# Designing a minibinder for SecB

The target is the bacterial protein-export protein SecB.

Target sequence: MSEAQQPQASFQIEKIYVKDISLEIPNAPQAFMQQAQPQVEVQINTASSQFADVYFEVTVSATVTARAEERTLFLAEAVQAGIFSVRNVPTEELDPLLGVACPTILYPYLRETISDLIARGGFPPVLLSAISFEALYMQRLQQRQQQQQQQQQQQQQQGGEGPRIEVAR

Starting binder sequence: DNDSDKSPDELYALFFIEFLPAVRKGASLDELEKVFDEISEEFEEKGYPSDQIDDFIEQFKEEFRELLESDLGN

This is the structural model for those sequences.
């Protein structure tokens, strides 16, 4: 009972902002006369950095490229950012807080920014697909635990009476 | 510090880090339900809005159930 008591964890959103946006329509005006159905490619990336004692910048970025019959219709990019203050969170919870929870908070802003940006280019808005960063995180944890349980013993198929397998990762 | 003034996103993040240890240990949905009840009671004692917390819990339970059913039904 002698360990120092842990101070209470705290989390606060200090600022939400668009860090960078760009829109290019390299084949305008001909891009607007294109009749073929466009093919849309989306890349989503996240990043975080600690820039002061309890302050972190987290970004979620999207790059959207639309093409039709090998002609680029538009290239749109946005970097959605937030500044978060985080206190008294153990390292094990800090990484998923910055890598899952913060991107979850920022993603709706990014979706709106991208949709608005593309609409300003004179194209129908593109709504980025919903992403559950929590579900992706939970899926990774379940897959690792199932692999570990299968290596250690087999219990999932029999209600837990077989050997289990544990995978360290 | 005025915890009753936290935004829904700030409450979500605080809720998220409270249940992570149980998920990491491989808790079943039934075990997570008990963890969610304990966290909900704690947050209500701190004056956090209970309806927002209940919404987070329901969304997480549905997403987690869908993941388990997807793995079994693949």
């Amino acid at each position: 009972m002698s360990e120092a008591q842990q101070p209470q964890a705290s989390f606060q959103i200090e600022k939400i902002y668009v860090k960078d946006i760009s829109l290019e329509i390299p084949n305008a005006p001909q891009a607007f006369m294109q009749q073929a159905q466009p093919q849309v490619e989306v890349q989503i990336n996240t990043a975080s950095s600690q820039f002061a004692d309890v302050y972190f910048e987290v970004t979620v970025s999207a790059t959207v490229t639309a093409r039709a019959e090998e002609r680029t219709l538009f290239l749109a990019e946005a970097v959605q950012a937030g500044i978060f203050s985080v206190r008294n969170v153990p390292t094990e919870e800090l990484d998923p807080l910055l890598g899952v929870a913060c991107p979850t908070i920022l993603y709706p802003y990014l979706r709106e920014t991208i949709s608005d940006l593309i609409a300003r280019g004179g194209f129908p808005p593109v709504l980025l697909s919903a992403i559950s960063f929590e579900a992706l995180y939970m899926q990774r944890l379940q897959q690792r635990q199932q692999q570990q349980q299968q290596q250690q013993q087999q219990q999932q198929q029999q209600g837990g009476e077989g050997p289990r397998i544990e995978v360290a990762r | 510090d005025n915890d009753s003034d936290k935004s829904p996103d700030e409450l979500y993040a605080l809720f998220f880090i409270e249940f992570l240890p149980a998920v990491r240990k491989g808790a079943s949905l039934d075990e997570l339900e008990k963890v969610f009840d304990e966290i909900s009671e704690e947050f209500e004692e701190k004056g956090y809005p209970s309806d927002q917390i209940d919404d987070f819990i329901e969304q997480f339970k549905e997403e987690f159930r869908e993941l388990l059913e997807s793995d079994l039904g693949n």

All structures and outcomes here are predictions from a structural model, plausible but untested by experiment.

## D to S at position 3, K to F at position 25, K to M at position 46

Q: What follows from removing these charges from the binder's first two helices?

A: Predicted affinity falls sharply. Binder D3 and K46 only graze target Q8, and none of the new residues makes steady contact. Elsewhere, binder F16 gains target L97, but Y12 and F16 lose their contacts with target E134, and R24 loses its salt bridge to target E93. The harm appears indirect. The starting binder remains the working design.

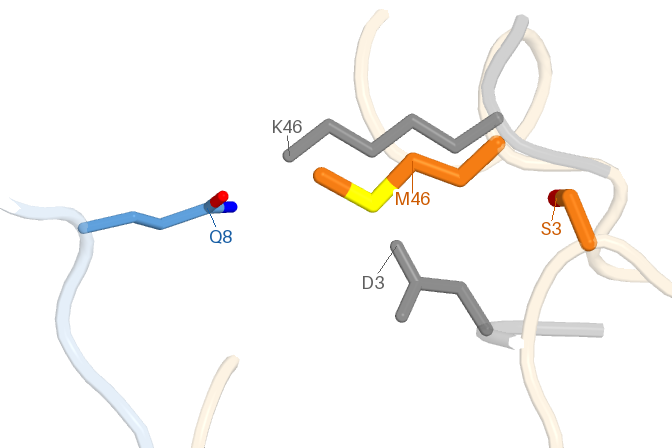
Positions 3 (D to S) and 46 (K to M) near target Q8, old binder overlaid on the new pose, with old side chains gray, new ones orange and target residues blue. Throughout, dashed lines are the polar contacts of just the one model drawn; the text goes by what most predictions agree on, which may be fewer bonds.

## I to N at position 17, E to Q at position 63

Q: How do amides fare in helices 1 and 3?

A: They are computed to be very unfavorable, leaving no reliable pose. In the working design, I17 packs against target E93 and L97, while E63 hydrogen-bonds to target S132 near the like-charged E134. Polar asparagine probably suits L97 poorly, though neither substitution is tested alone.

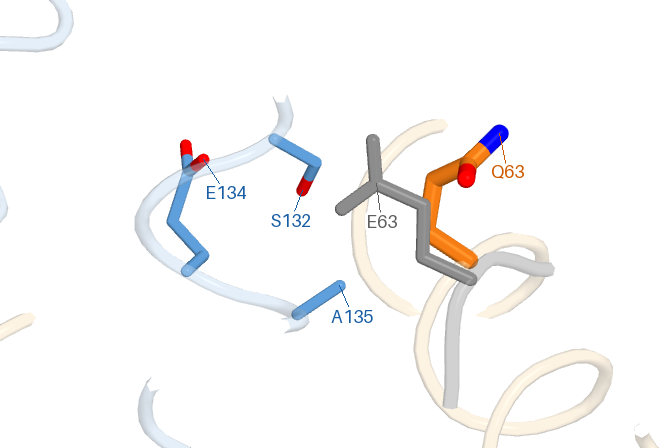
E to Q at position 63, overlaid on the earlier pose, with target S132, E134 and A135.

## I to V at position 17, E to D at position 63

Q: What if those side chains are simply shortened?

A: This candidate is expected to reduce affinity. Binder V17 keeps target E93 and L97 and adds V89. D63 rests against target S132 without the hydrogen bond, so lost reach may be the cost.

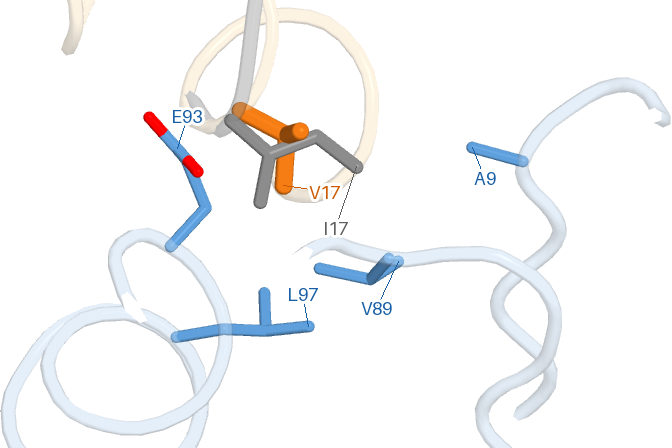
I to V at position 17, with target A9, V89, E93 and L97.

## E to T at position 10, V to G at position 23, E to L at position 63

Q: Can helices 1 and 3 give up these acids and a valine?

A: Predicted affinity is essentially unchanged, and the working design stays. Binder E10 packs along target strand residues F11, Q12 and I13 and hydrogen-bonds to the I13 backbone; T10 keeps only F11. Position 23 makes little contact either way. L63 gives up the bond to target S132 but removes a negative charge near E134, so gains and losses may cancel.

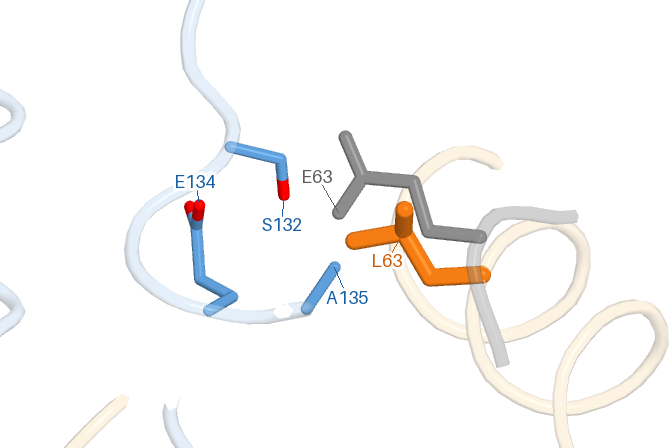
E to L at position 63, with target S132, E134 and A135.

## E to M at position 10, F to I at position 60

Q: What do these aliphatic side chains bring to helices 1 and 3?

A: They are expected to hurt badly, and no dependable pose emerges. Methionine cannot reproduce binder E10's hydrogen bond, and isoleucine lacks the ring that F60 lays against target E134. Since the threonine candidate tolerates losing that bond, its absence alone seems an insufficient explanation.

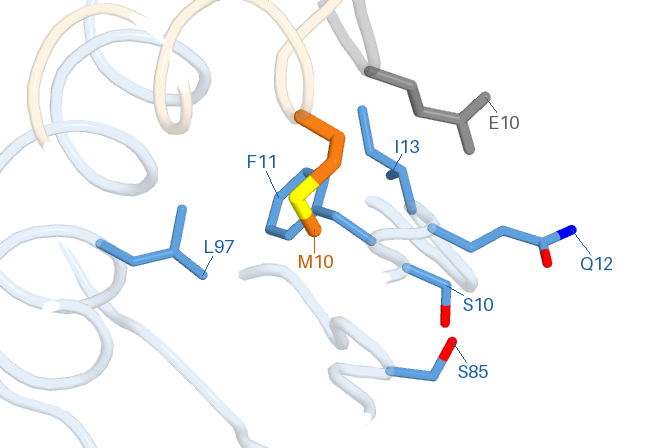
E to M at position 10, overlaid on the earlier pose, with target F11, Q12 and I13 among its neighbors.

## D to M at position 5, D to N at position 9, E to I at position 10

Q: How does helix 1 respond to losing acids near its start?

A: Predicted affinity drops steeply, with the binder's placement uncertain. In the working design, D5 has no steady contact, D9 packs against target I105, and E10 lies along the target strand. Isoleucine may suit the strand's polar backbone poorly, but the effects cannot be separated.

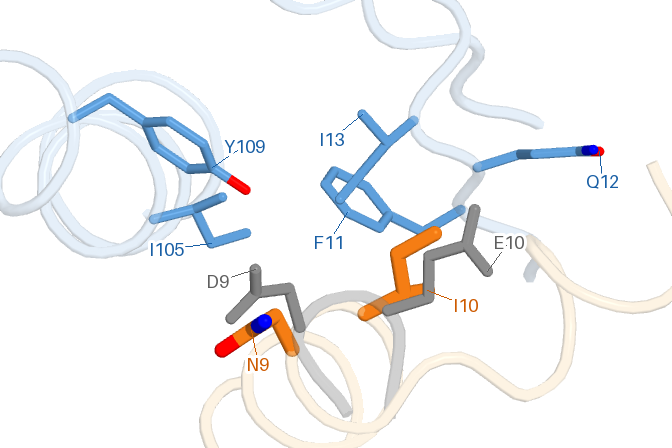
D to N at position 9 and E to I at position 10, overlaid on the earlier pose, with target F11, Q12, I13, I105 and Y109.

## F to L at position 16, K to Y at position 46

Q: What happens when helix 1 loses a ring and helix 2 gains one?

A: The pair is computed to be strongly unfavorable and yields no trustworthy pose. Binder F16 spans target P96, V100, A101 and E134, a largely nonpolar surface that leucine may cover less well. Binder K46 is peripheral, yet tyrosine there could contribute too.

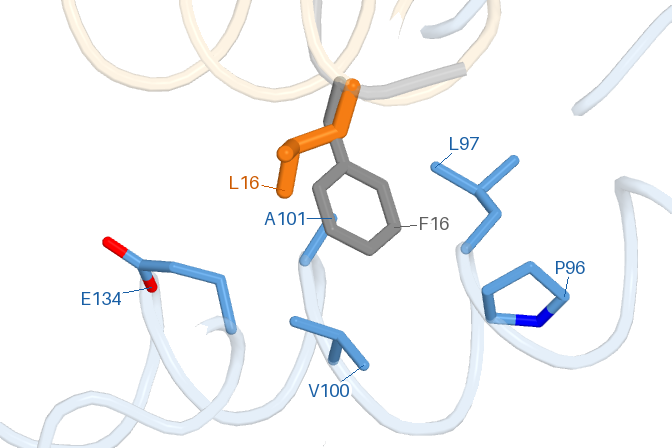
F to L at position 16, with target P96, L97, V100, A101 and E134.

## R to Y at position 24, G to F at position 26

Q: How do aromatics fare in helix 1 and the following loop?

A: They are expected to reduce affinity greatly, and the pose is unresolved. Binder R24 forms salt bridges with target E92 and E93 and hydrogen-bonds to Y137; tyrosine cannot supply that charge. Binder G26 only brushes target Q145, but replacing glycine may strain the loop.

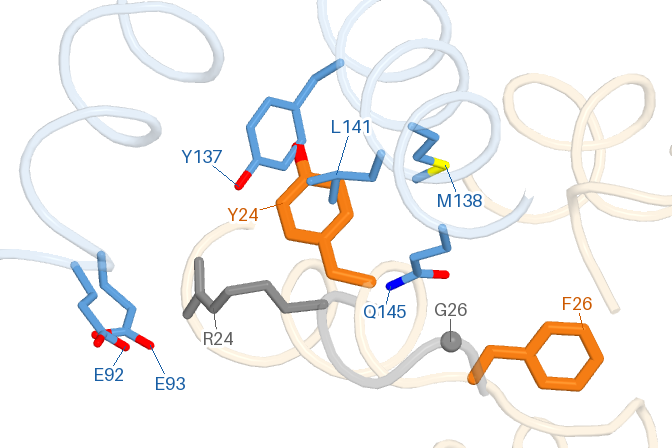
R to Y at position 24 and G to F at position 26, overlaid on the earlier pose, with target E92, E93, Y137 and Q145 among their neighbors.

## E to I at position 44, K to E at position 46

Q: Does rearranging charge on helix 2 matter?

A: Predicted affinity falls. Binder position 44 stays clear of the target, and position 46 still grazes Q8. Elsewhere, binder I17 gains target V89, while F16 loses target E134, E63 its bond to S132, and L67 its contact with Q139. The local contacts do not explain these shifts.

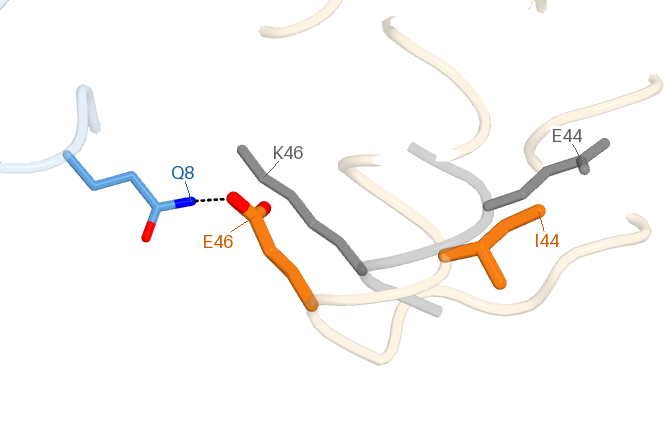
E to I at position 44 and K to E at position 46, with target Q8.

## K to D at position 46, E to D at position 63

Q: What does aspartate do in helices 2 and 3?

A: This candidate is expected to hurt. Neither aspartate touches the target steadily, so the light contact with Q8 and the bond to S132 disappear. Position 63 may again be too short while remaining acidic.

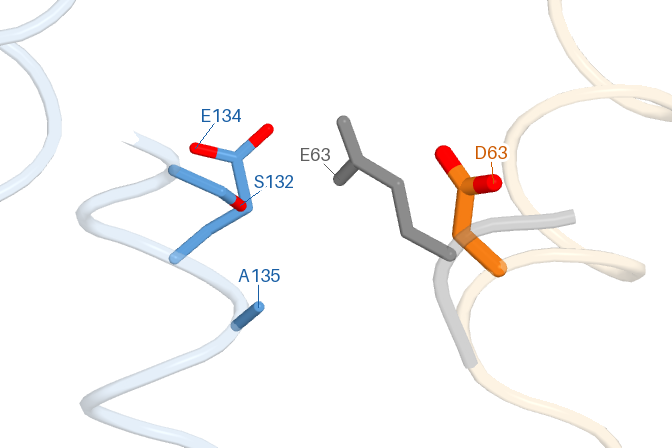
E to D at position 63, with target S132, E134 and A135.

## A to M at position 13, R to D at position 24

Q: What comes of a larger side chain and a charge reversal in helix 1?

A: Together they are computed to be unfavorable. Binder A13 packs against target F11 alone, whereas M13 also reaches F84, L97, A101, C102 and I105. D24 keeps the bond to target Y137 but loses the salt bridges, and binder E10 and L14 lose strand contacts. An acid near target E92 and E93 may outweigh the added packing, or methionine may crowd the helix.

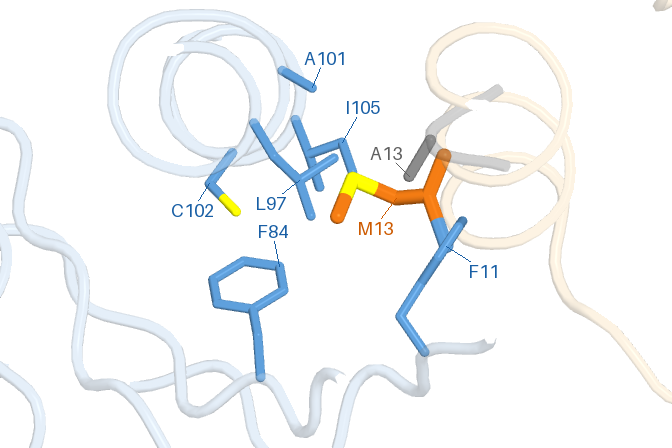
A to M at position 13, with target F11, F84, L97, A101, C102 and I105.

## F to H at position 16, P to Y at position 21, D to E at position 71

Q: How do new rings in helix 1 combine with a longer acid in helix 3?

A: Predicted affinity falls a long way, with no credible pose. Binder P21 and D71 only skim target E93 and Q146, respectively. Histidine is smaller and more polar than F16, making it the likeliest cause given the nonpolar surface around target V100.

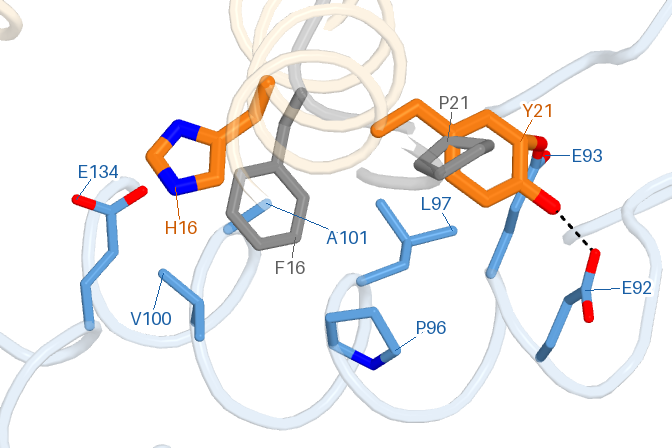
F to H at position 16 and P to Y at position 21, with target E93, P96, V100 and A101 among their neighbors.

## F to Y at position 19, E to K at position 63

Q: What about an added hydroxyl in helix 1 and a charge reversal in helix 3?

A: The pair is expected to enhance affinity and is carried into the working design. Binder F19 has no steady contact, while Y19 brushes target E134. K63 only grazes target S132, losing the hydrogen bond, but replaces a negative charge near E134 with a positive one. That plausibly helps, although tyrosine may share the credit.

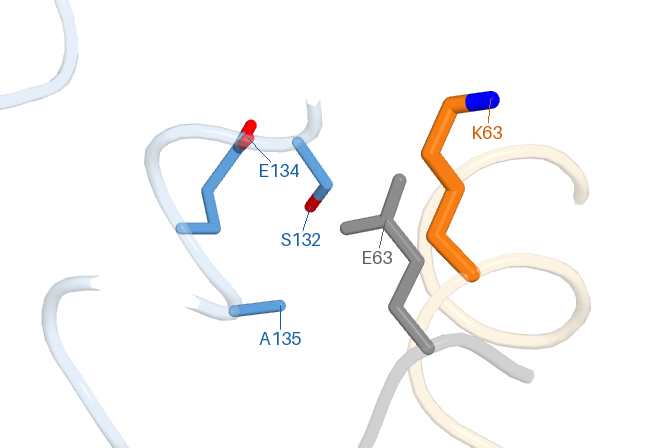
E to K at position 63, with target S132, E134 and A135.

## A to N at position 13, L to N at position 20

Q: How does asparagine suit these helix 1 positions?

A: It is computed to be highly unfavorable here, and no convincing pose forms. In the working design, A13 meets target F11, and L20 meets target P96 and Y137. Burying amides against these rings probably costs hydration without providing good hydrogen bonds.

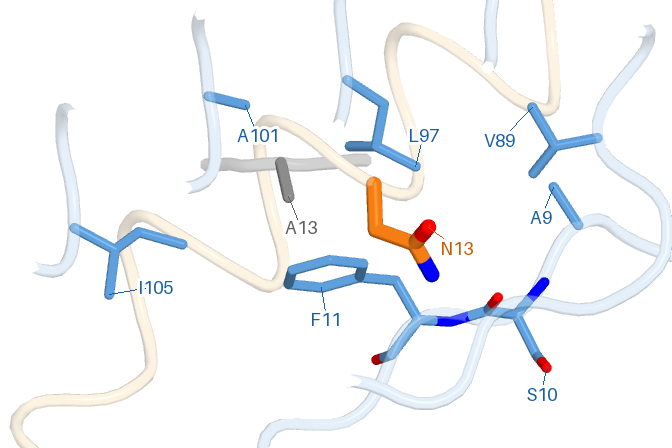
A to N at position 13, overlaid on the earlier pose, with target F11, L97, A101 and I105 among its neighbors.

## D to N at position 9, L to V at position 20, P to K at position 21

Q: What results from these substitutions along helix 1?

A: Predicted affinity rises, and all three enter the working design. The pose shifts: binder N9 adds target I13 to I105, V20 keeps target P96 and trades Y137 for E93, and K21 packs against E93 as proline did. Binder E42 gains a hydrogen bond to target Q8, while Y12 loses its bond to target E134. Lysine may complement the acidic patch, and removing proline may relax the helix. N9 also appears in an earlier unfavorable candidate, so context matters.

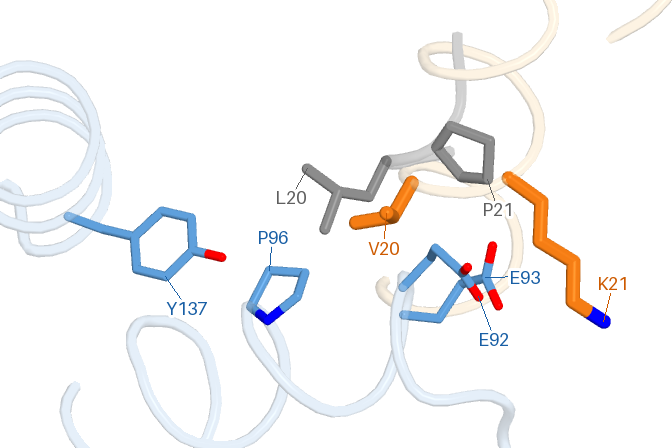
L to V at position 20 and P to K at position 21, with target E92, E93, P96 and Y137.

## K to E at position 25, E to S at position 42

Q: What happens when helix 1 gains an acid and helix 2 loses one?

A: The candidate is expected to reduce affinity. Binder S42 loses the hydrogen bond to target Q8, probably for lack of reach. Position 25 makes no steady contact either way, though its charge could act at a distance.

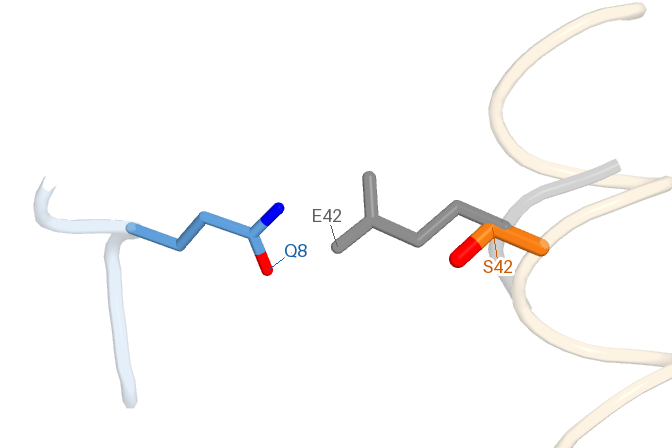
E to S at position 42, with target Q8.

## E to I at position 10, L to M at position 29

Q: How do these nonpolar replacements in helices 1 and 2 fare?

A: Predicted affinity declines, and the working design stands. Binder I10 only skims target F11, Q12 and I13, giving up glutamate's packing and its bond to the backbone. Position 29 has no steady contact before or after, which points tentatively to position 10.

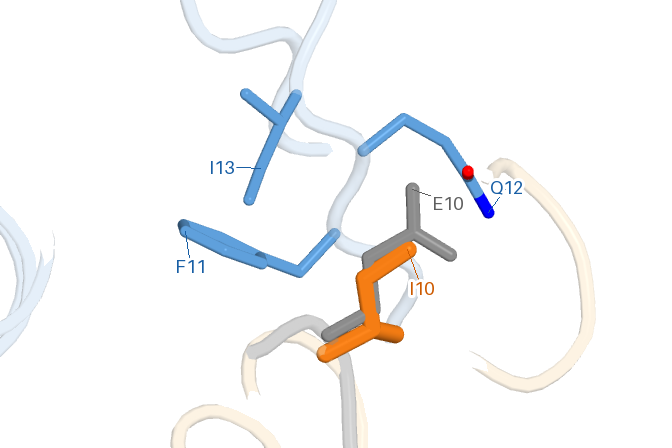
E to I at position 10, with target F11, Q12 and I13.

## The resulting design

The best design carries D to N at position 9, F to Y at position 19, L to V at position 20, P to K at position 21 and E to K at position 63. Its predicted affinity is far above the start's, and its interface is modelled confidently, with binder K63 now forming a salt bridge to target E134.

Final binder sequence: DNDSDKSPNELYALFFIEYVKAVRKGASLDELEKVFDEISEEFEEKGYPSDQIDDFIEQFKEKFRELLESDLGN

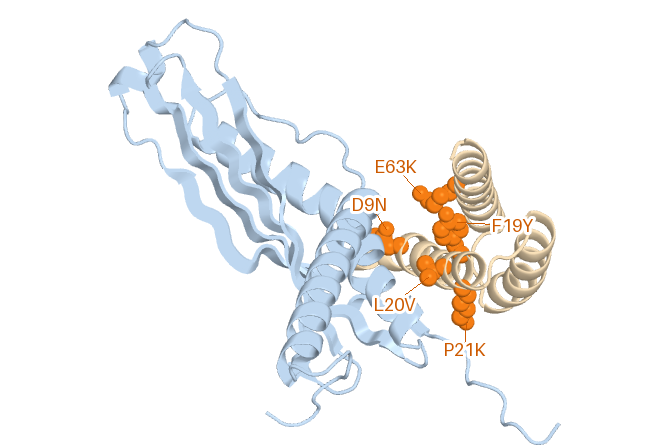
The final complex, with the target pale blue, the binder pale orange and side chains that differ from the start as orange spheres.

## What SecB wants from a binder

The predictions favor an interface carried by binder helix 1, with a nonpolar center. Y12 packs on target A101, T104 and I105; F16 on P96, L97, V100 and A101; I17 on E93 and L97; and V20 on E93 and P96. Binder A13 and L14 rest against target F11 and S10, respectively.

Around that center, they favor positive charge facing target acids: R24 and K21 near E92 and E93, and K63 near E134. Glutamates at binder positions 10 and 42 reach the target's I13 backbone and Q8, and neutral N9 sits against I13 and I105.

Most substitutions are tested in combination, so the cautions are inferences. The predictions disfavor asparagine at positions 13, 17 and 20, leucine or histidine at 16, isoleucine or methionine at 10, aspartate at 63, and replacing R24 or K46.